# Designing an antibody Fv against Pseudoalteromonas excisionase

The target is excisionase from Pseudoalteromonas, possibly one domain of it: MTNASPSVFLEWIPQAVYIQNYLEKKETIDERIKKHHWIKGIHYNVPKGSKTRWINIMEVNKWAAGQVIQAYQVAS

The starting Fv, numbered sequentially along each chain: VH: QVQLQESGAGLVKPSETLSLTCGVAGGSISDNWWSWIRQPPGKGLEWIGEIDDDGTTNYNPSLKSRVTISVDTSKSQFSLKLSSVTAADTAVYYCARELEVLGEIGAFEYWGQGTLVTVSS VL: DIQMTQSPSILSASVGDRVTITCRASQSIYYYLAWYQQKPGKAPTLVIYDAKKLQSGVPSRFSGTESGTEFTLTISSLQPDDFATYYCQQFLTDSLTFGQGTKLEIK

Computed backbone of the complex, before any changes:
């Protein structure tokens, strides 16, 4: 017996939405990527069929809190 | 440096199909988006449509019912077919590669020299 | 579709002038805007992408601005090579659209 309401959990959002909602600047995000502070496949991705970046909110929150990146060690 | 070259018939009869091919040299067709753009003589630019290396397409809604774009990655080519042409389809046709910067794609980085296609009886 | 409206249609100027061309989007396109230069009988060439970033090989006298839905292309000191037609183009949506063009001609 549970009364849990359904909830929508957005882990990946389009970069334009992230910029607007989090009051970020595109230039700042570009610099983080250039300096490898944000990593493709972890903090952002450009999925097949997409022309824009998607932002991983959970990984960005970990990065903002100073947590060590743990999930990018293996790609094939 | 990437080079694009349009080829195909320069004269097409009304109601027939305009068919062009863009050859890509000096770079890979993979992991990119490729577009067709046209310009009627003395007029502005009109985007026709685009394709990526996996064959995903987006078309200008005003032309969508008549447009087919395809890609052949083994030949480093992509093509345009525009059916049921009229005099209004007379234009210089360009192929172009979309720019990729830090994982984002857009804007047209490289353009072919353009080829005039005339629709006339 | 997002409409891109350029002004002016024709701009007459002299070498050394500072010139500004304006492009307005019918709705928000964020930074998804490019500027192209086209000389007669030639394909367009990319000047500015992401509203403000210079394409490789473009002289630093070219610059772009973004304010809301209004975008500008500025040439700080016009050179003979800069007389051309300029187009803006949005690439936010999967239906790309160009402005109608601005012809920059010698006074």
């Amino acid at each position: 017996m549970t009364n849990a309401s359904p909830s929508v959990f957005l882990e990946w959002i389009p970069q334009a939405v992230y910029i607007q909602n989090y009051l970020e600047k595109k230039e700042t995000i570009d610099e983080r990527i250039k300096k490898h502070h944000w990593i493709k496949g972890i903090h952002y991705n450009v999925p097949k069929g997409s022309k824009t970046r998607w932002i991983n909110i959970m990984e960005v929150n970990k990065w903002a809190a100073g947590q060590v990146i743990q999930a990018y060690q293996v790609a094939s | 440096q990437v080079q694009l070259q349009e080829s195909g018939a320069g004269l097409v009869k009304p109601s027939e199909t305009l068919s062009l091919t863009c050859g890509v040299a000096g770079g890979s067709i993979s992991d990119n988006w490729w577009s067709w753009i046209r310009q009627p003589p003395g007029k502005g630019l009109e985007w026709i449509g685009e394709i990526d290396d996996d064959g995903t397409t987006n078309y200008n809604p005003s032309l969508k019912s008549r447009v087919t774009i395809s890609v052949d990655t083994s030949k480093s080519q992509f093509s345009l077919k525009l059916s049921s042409v009229t005099a209004a389809d007379t234009a210089v046709y360009y192929c172009a590669r979309e720019l990729e910067v830090l994982g984002e794609i857009g804007a047209f980085e490289y353009w072919g020299q353009g080829t005039l296609v005339t629709v006339s009886s | 579709d997002i409409q891109m409206t350029q002004s002016p249609s024709i701009l007459s100027a002299s070498v050394g002038d500072r010139v500004t061309i304006t492009c307005r989007a019918s709705q928000s396109i964020y930074y998804y805007l490019a500027w192209y230069q086209q000389k007669p009988g030639k394909a367009p060439t990319l000047v500015i992408y992401d509203a403000k970033k210079l394409q490789s090989g473009v002289p630093s006298r070219f610059s772009g601005t973004e304010s809301g839905t209004e975008f500008t292309l500025t040439i700080s000191s016009l050179q003979p090579d800069d007389f051309a037609t300029y187009y803006c183009q949005q690439f936010l949506t999967d239906s790309l659209t160009f402005g109608q063009g601005t012809k920059l001609e010698i006074k």

All structures and binding effects here are computed, and none has been tested experimentally.

## VH p.Leu102Asp with VL p.Tyr31Phe and p.Tyr32Arg

How do VH p.Leu102Asp, VL p.Tyr31Phe and VL p.Tyr32Arg affect complex formation?

It is predicted to be disfavoured, so the starting design remains the parent sequence. There, VH Leu102 rests against target Asp30 and Lys34, while the tyrosines hydrogen-bond to target Gln15 and Thr52. The mutant cannot be placed reliably, and no single change can be blamed.

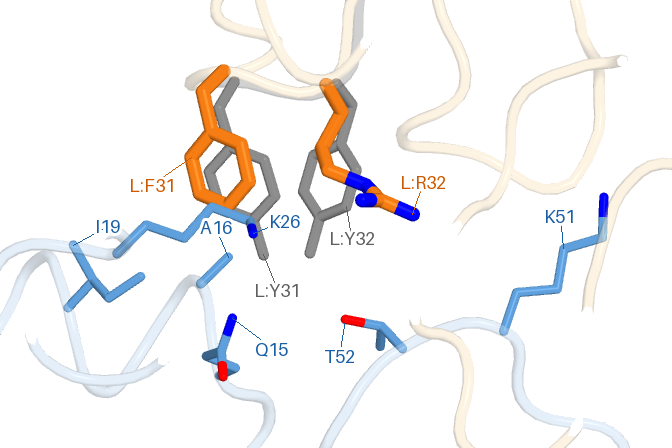
VL p.Tyr31Phe and p.Tyr32Arg are overlaid on the earlier pose, old side chains grey and new orange, with target Gln15, Ala16, Lys26 and Thr52 in blue. The close-ups each come from a single predicted structure, whose polar contacts are dashed; the discussion ignores those that don't recur across predictions.

## VL p.Tyr31Arg

Does VL p.Tyr31Arg weaken or strengthen the binder's grip?

It weakens the predicted grip and is dropped. The tyrosine hydrogen-bonds to target Gln15 and lies against target Ile19 and Lys26. Arginine may be repelled by that lysine, although its pose is uncertain.

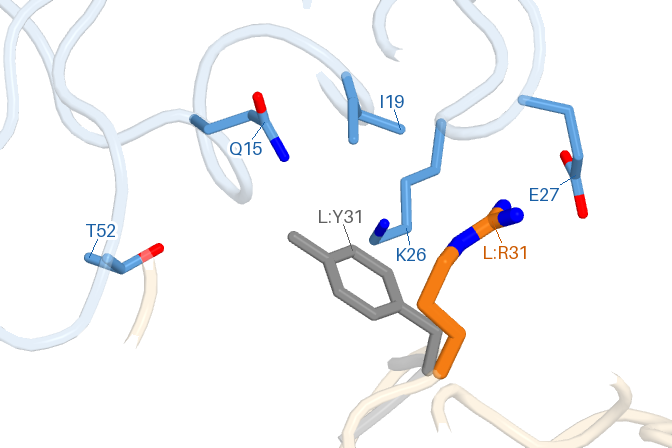
VL p.Tyr31Arg is overlaid on the earlier pose beside target Gln15, Ile19 and Lys26.

## VH p.Asp31Gln, p.Glu50Asp and p.Glu104Gln

Does the mutant with VH p.Asp31Gln, p.Glu50Asp and p.Glu104Gln outperform the parent sequence?

No, they are predicted to bind alike, and the parent sequence stays. VH Asp50 preserves the salt bridge to target Lys51, but VH Gln31 loses the one to target Lys48. VH Gln104 gives up contacts, including a salt bridge to target Lys26, for possibly compensating hydrogen bonds to target Gln15 and Arg53.

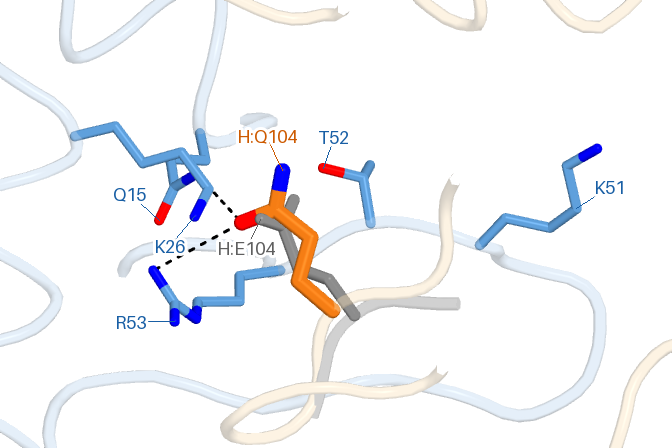
VH p.Glu104Gln is shown with target Gln15, Lys26, Thr52 and Arg53.

## VH p.Val101Pro with VL p.Tyr32Leu

What do VH p.Val101Pro and VL p.Tyr32Leu do to complex formation?

They are predicted to disfavour it, and neither is kept. VH Val101 only grazes target Arg53, but proline could distort CDR-H3. Leucine cannot reproduce the tyrosine's hydrogen bond to target Thr52. Without a dependable pose, both explanations are tentative.

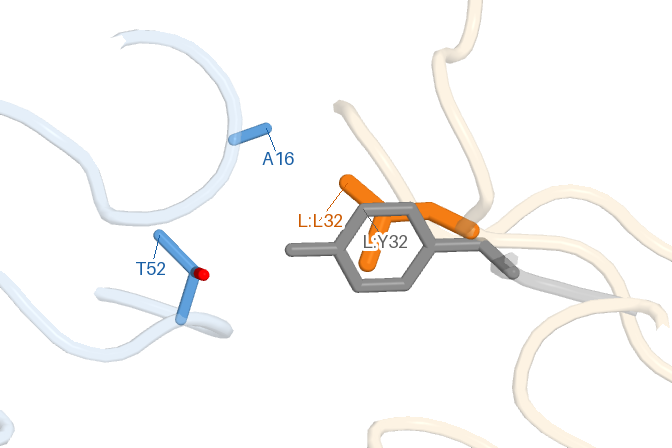
VL p.Tyr32Leu appears beside target Ala16 and Thr52.

## VH p.Glu98Gln and p.Ile105Ala

Do VH p.Glu98Gln and p.Ile105Ala loosen or tighten the grip?

Neither: the modelled grip is essentially unchanged, and the pair is set aside. VH Gln98 replaces a salt bridge to target Lys51 with a hydrogen bond. VH Ala105 keeps the backbone-to-backbone bond with that lysine, which needs no large side chain.

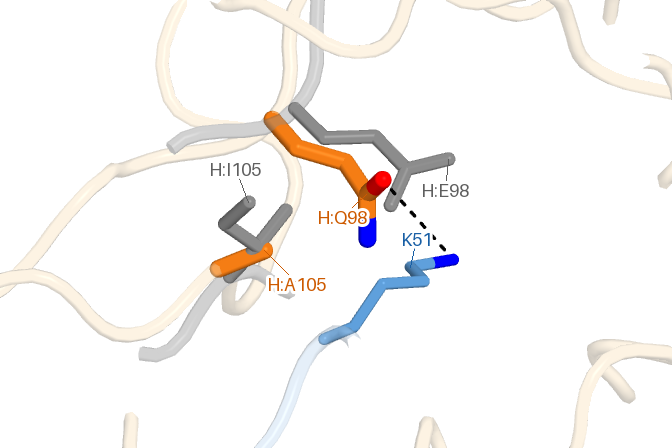
VH p.Glu98Gln and p.Ile105Ala are shown with target Lys51.

## VH p.Glu104Gly with VL p.Tyr31Gly

Does combining VH p.Glu104Gly and VL p.Tyr31Gly improve on the parent sequence?

No, this mutant is predicted to underperform and is discarded. Both original side chains contact target Lys26, the glutamate through a salt bridge. Two glycines remove them and may loosen the loops, but no trustworthy pose shows which matters.

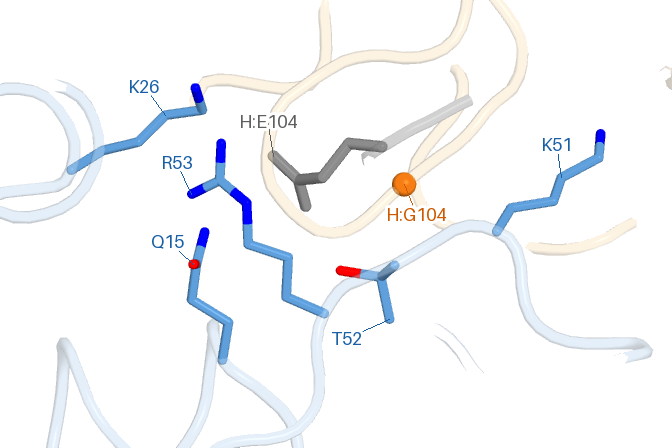
VH p.Glu104Gly is overlaid on the earlier pose near target Lys26, Thr52 and Arg53.

## VL p.Tyr30Phe

How does VL p.Tyr30Phe affect complex formation?

It is predicted to leave it unaffected, so tyrosine stays. Phenylalanine loses the hydrogen bond to target Gln20 but lies against both that residue and target Ala16, suggesting that the hydroxyl adds little.

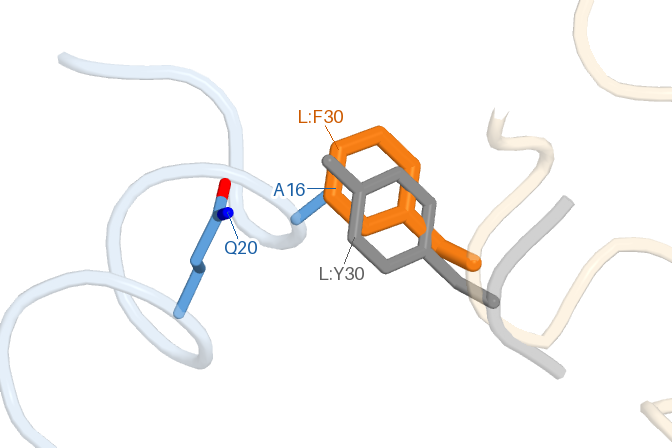
VL p.Tyr30Phe appears with target Ala16 and Gln20.

## VH p.Gly103Tyr with VL p.Tyr31Lys

Do VH p.Gly103Tyr and VL p.Tyr31Lys weaken or strengthen the grip?

They are expected to weaken it and are dropped. A bulky ring may crowd the spot where glycine brushes target Val46, and the new lysine may repel target Lys26. The mutant's placement is too uncertain to confirm either idea.

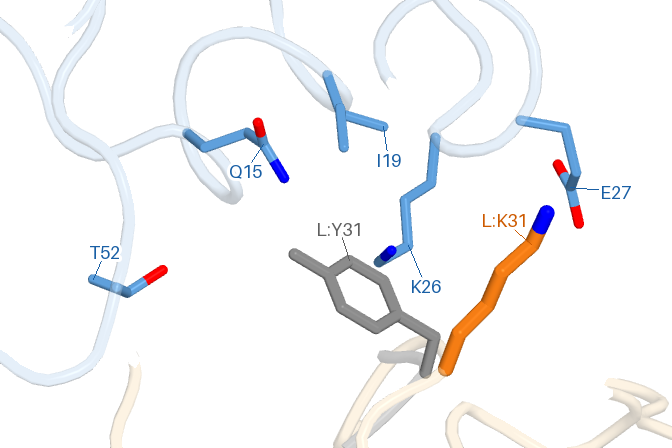
VL p.Tyr31Lys is overlaid on the earlier pose beside target Gln15, Ile19 and Lys26.

## VH p.Asp31Tyr

Does the VH p.Asp31Tyr mutant outperform the parent sequence?

No, their predicted binding is similar, and aspartate stays. Its salt bridge from CDR-H1 to target Lys48 disappears, and tyrosine finds no lasting partner. That bridge seems dispensable, perhaps because VH Asp53 and VH Asp54 pair with the same lysine.

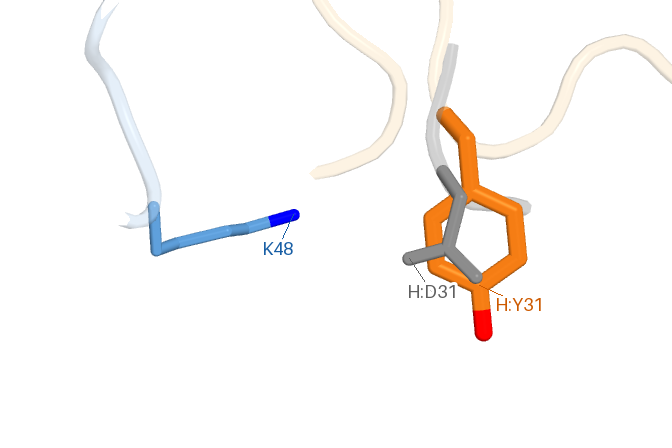
VH p.Asp31Tyr is shown with target Lys48.

## VH p.Asp52Gln and p.Glu98Gln

What do VH p.Asp52Gln and p.Glu98Gln do to complex formation?

They are predicted to favour it, and both enter the parent sequence. VH Asp52 has no stable target contact, whereas glutamine lightly touches target Lys48 and Gly49. VH Gln98 again trades its salt bridge to target Lys51 for a hydrogen bond. Thinning a crowded acidic patch may help, though neither change is tested alone.

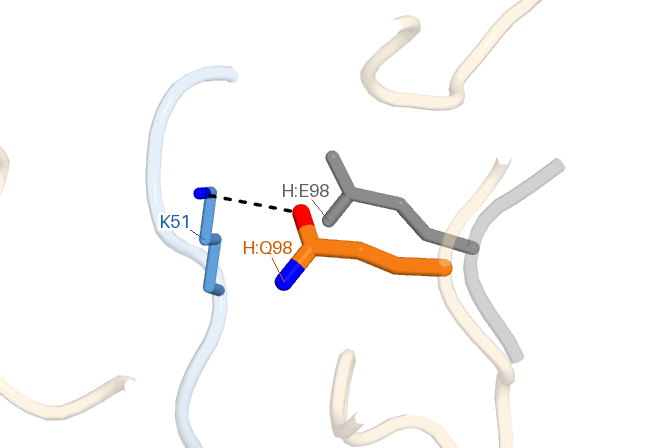
VH p.Glu98Gln appears beside target Lys51.

## VH p.Ile105Ala with VL p.Tyr30Gln

Do VH p.Ile105Ala and VL p.Tyr30Gln loosen or tighten the grip?

They tighten the modelled grip, and both are carried forward. VH Ala105 keeps its backbone bond to target Lys51, while VL Gln30 only skims the target helix where tyrosine lay against Ala16 and Gln20. Elsewhere, VH Gln52 gains a hydrogen bond to the backbone of target Gly49, and VH Thr56 settles against that glycine. The smaller side chains may let VH sit closer to this loop.

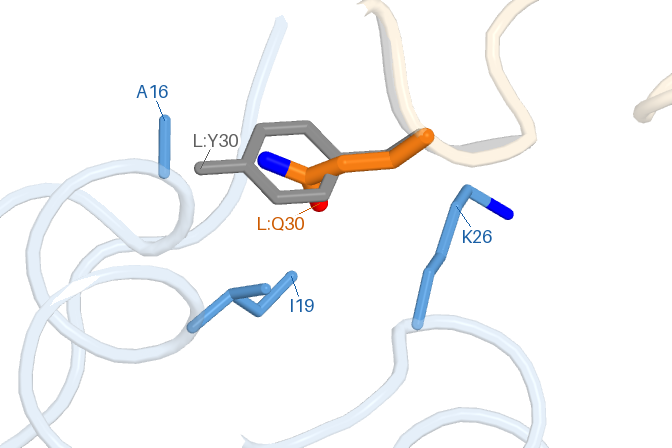
VL p.Tyr30Gln is shown near target Ala16, Ile19 and Lys26, with the old binder overlaid on the new pose.

## VH p.Phe108Leu

Does the VH p.Phe108Leu mutant outperform the parent sequence?

Yes, it is predicted to bind better and becomes the parent sequence. Neither side chain at this CDR-H3 position steadily touches the target, and VH Glu104 loses a hydrogen bond to target Gln15. The contacts do not explain the gain.

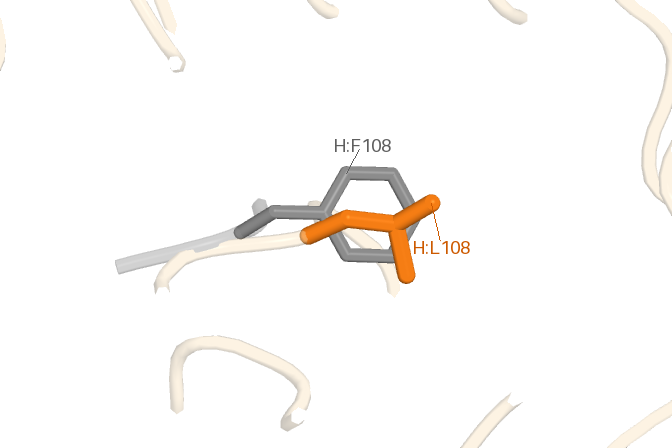
VH p.Phe108Leu has no target residue close enough to draw.

## VH p.Gly103Ser with VL p.Tyr31Gln

How do VH p.Gly103Ser and VL p.Tyr31Gln affect complex formation?

It is predicted to be disfavoured, so neither is kept. Serine rests against target Val46, while glutamine still meets target Lys26 but lacks the tyrosine's bond to target Gln15. VH Glu104 gains polar contacts yet approaches the like-charged target Asp30. These mixed shifts identify no single cause.

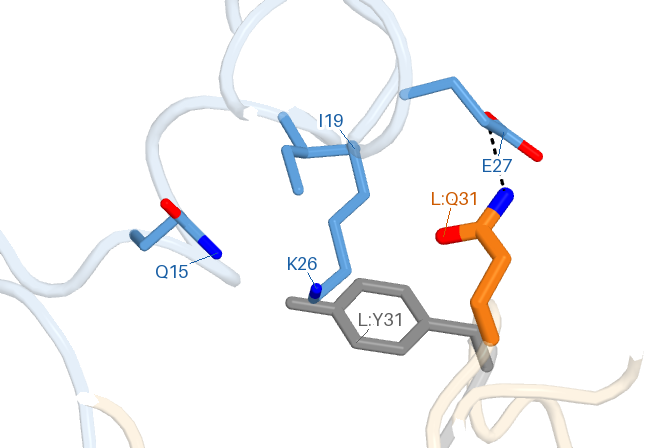
VL p.Tyr31Gln appears with target Gln15, Ile19, Lys26 and Glu27.

## VH p.Gly103Asp and p.Ala105Asn

Do VH p.Gly103Asp and p.Ala105Asn weaken or strengthen the grip?

Neither: the computed grip is about the same, and the parent sequence stands. Aspartate adds a salt bridge to target Lys40 and a hydrogen bond to target Tyr44, and asparagine retains the backbone bond to target Lys51. Losses elsewhere, including the bond from VL Tyr31 to target Gln15, may offset the additions.

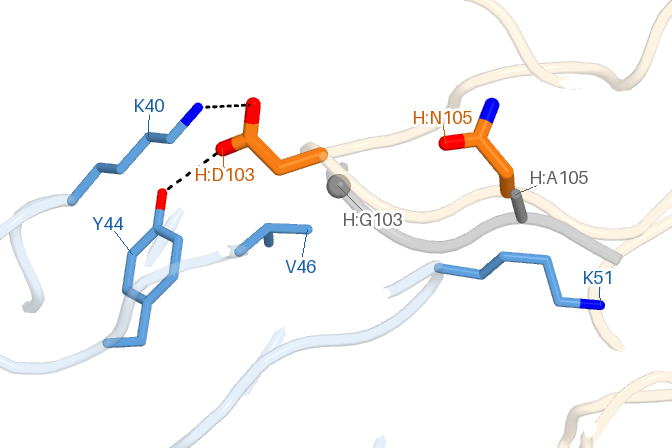
VH p.Gly103Asp and p.Ala105Asn are shown with target Lys40, Tyr44, Val46 and Lys51.

## VH p.Asn32Tyr

Does VH p.Asn32Tyr improve on the parent sequence?

No, it is predicted to underperform, and asparagine stays. Neither residue at this CDR-H1 position holds a target contact, so the contacts leave the decline unexplained. The larger ring might disturb the loop.

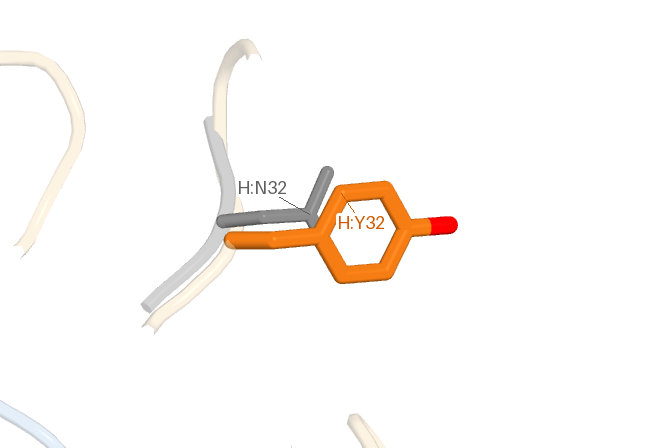
VH p.Asn32Tyr is shown with no target residue in drawing range.

## VL p.Asp94Gly

What does VL p.Asp94Gly do to complex formation?

It is predicted to disfavour it strongly and is dropped. The aspartate makes only glancing contact with target Lys51, too little to explain so large a loss. Its charge may attract the lysine from a distance, or glycine may make CDR-L3 too flexible.

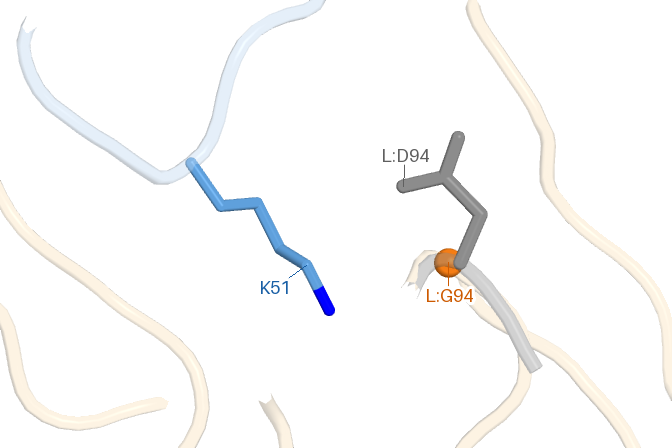
VL p.Asp94Gly appears beside target Lys51.

## VH p.Glu50Ala with VL p.Tyr32Phe

Do VH p.Glu50Ala and VL p.Tyr32Phe loosen or tighten the grip?

They greatly loosen the predicted grip, and neither is kept. Alanine cannot form the salt bridge to target Lys51, and phenylalanine lacks the hydroxyl for bonding to target Thr52. Either loss could matter, but the mutant has no reliable pose to inspect.

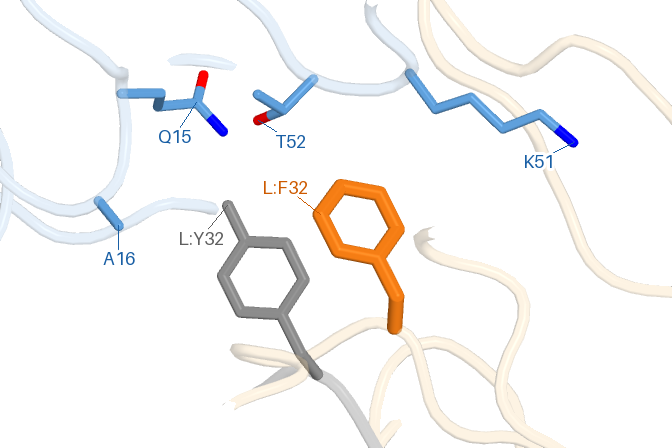
VL p.Tyr32Phe is shown with target Gln15, Ala16, Lys51 and Thr52.

## VH p.Asp54Glu with VL p.Tyr31Gly and p.Phe91Tyr

Does the mutant with VH p.Asp54Glu, VL p.Tyr31Gly and VL p.Phe91Tyr outperform the parent sequence?

Yes, it is predicted to bind better, and all three changes are kept. VH Glu54 lies against target Lys48 as aspartate did. VL Gly31 gives up contacts with target Gln15 and Lys26, and VL position 91 remains without a steady partner. VH Glu104 now bonds to target Gln15 and rests against target Thr52, so a rearranged interface may be responsible. No one change can take the credit.

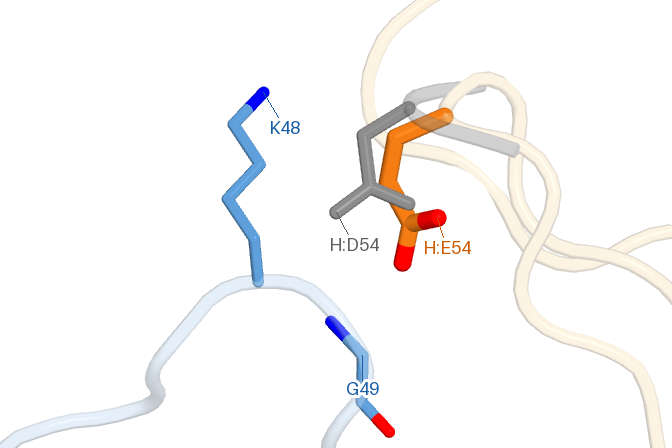
VH p.Asp54Glu appears with target Lys48 and Gly49.

## The design with its accumulated changes

This mutant is the best overall, with far better predicted binding than the start. It carries p.Asp52Gln, p.Asp54Glu, p.Glu98Gln, p.Ile105Ala and p.Phe108Leu in VH, and p.Tyr30Gln, p.Tyr31Gly and p.Phe91Tyr in VL.

Its sequence: VH: QVQLQESGAGLVKPSETLSLTCGVAGGSISDNWWSWIRQPPGKGLEWIGEIQDEGTTNYNPSLKSRVTISVDTSKSQFSLKLSSVTAADTAVYYCARQLEVLGEAGALEYWGQGTLVTVSS VL: DIQMTQSPSILSASVGDRVTITCRASQSIQGYLAWYQQKPGKAPTLVIYDAKKLQSGVPSRFSGTESGTEFTLTISSLQPDDFATYYCQQYLTDSLTFGQGTKLEIK

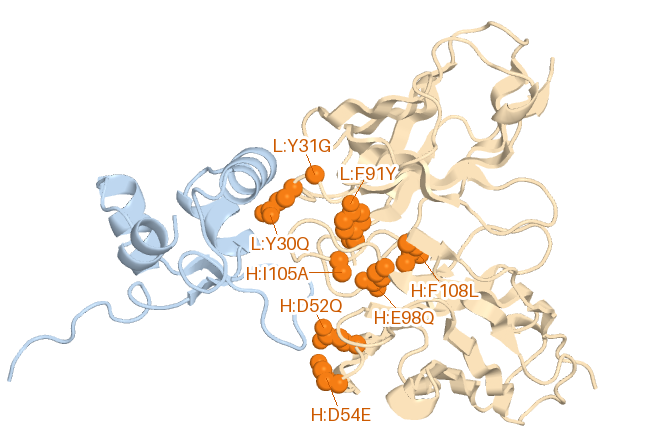
The whole complex shows the target in pale blue, the binder in pale orange and side chains that differ from the start as orange spheres.

## What does this target want from a binder?

The predictions favour a close hold on the target's basic loop from Lys48 to Arg53. Target Lys51 is met by an acid at VH 50, the aromatic VH Trp33 and the backbone of VH 105, where alanine suffices. VH Gln52 bonds to target Gly49, while VH Glu104 pairs with target Arg53. Not every acid is needed: neutral residues are tolerated at VH 31, and glutamines at VH 52 and 98 are favoured together.

On the target's helices, the favoured design sets hydrophobic VH Leu102 against Asp30 and Lys34, and polar VL Gln30 and VL Tyr32 against Ala16 and Gln15. VL Asp50 and VL Lys52 complement target Lys26 and Glu27. Away from direct contact, leucine is preferred to phenylalanine at VH 108.

The predictions argue against a positive charge at VL 31, tyrosine at VH 32 and, most strongly, glycine at VL 94 or the joint loss of the VH Glu50 acid and VL Tyr32 hydroxyl. Replacing VL Tyr31 is favoured in only one combination, so that position is best judged in context.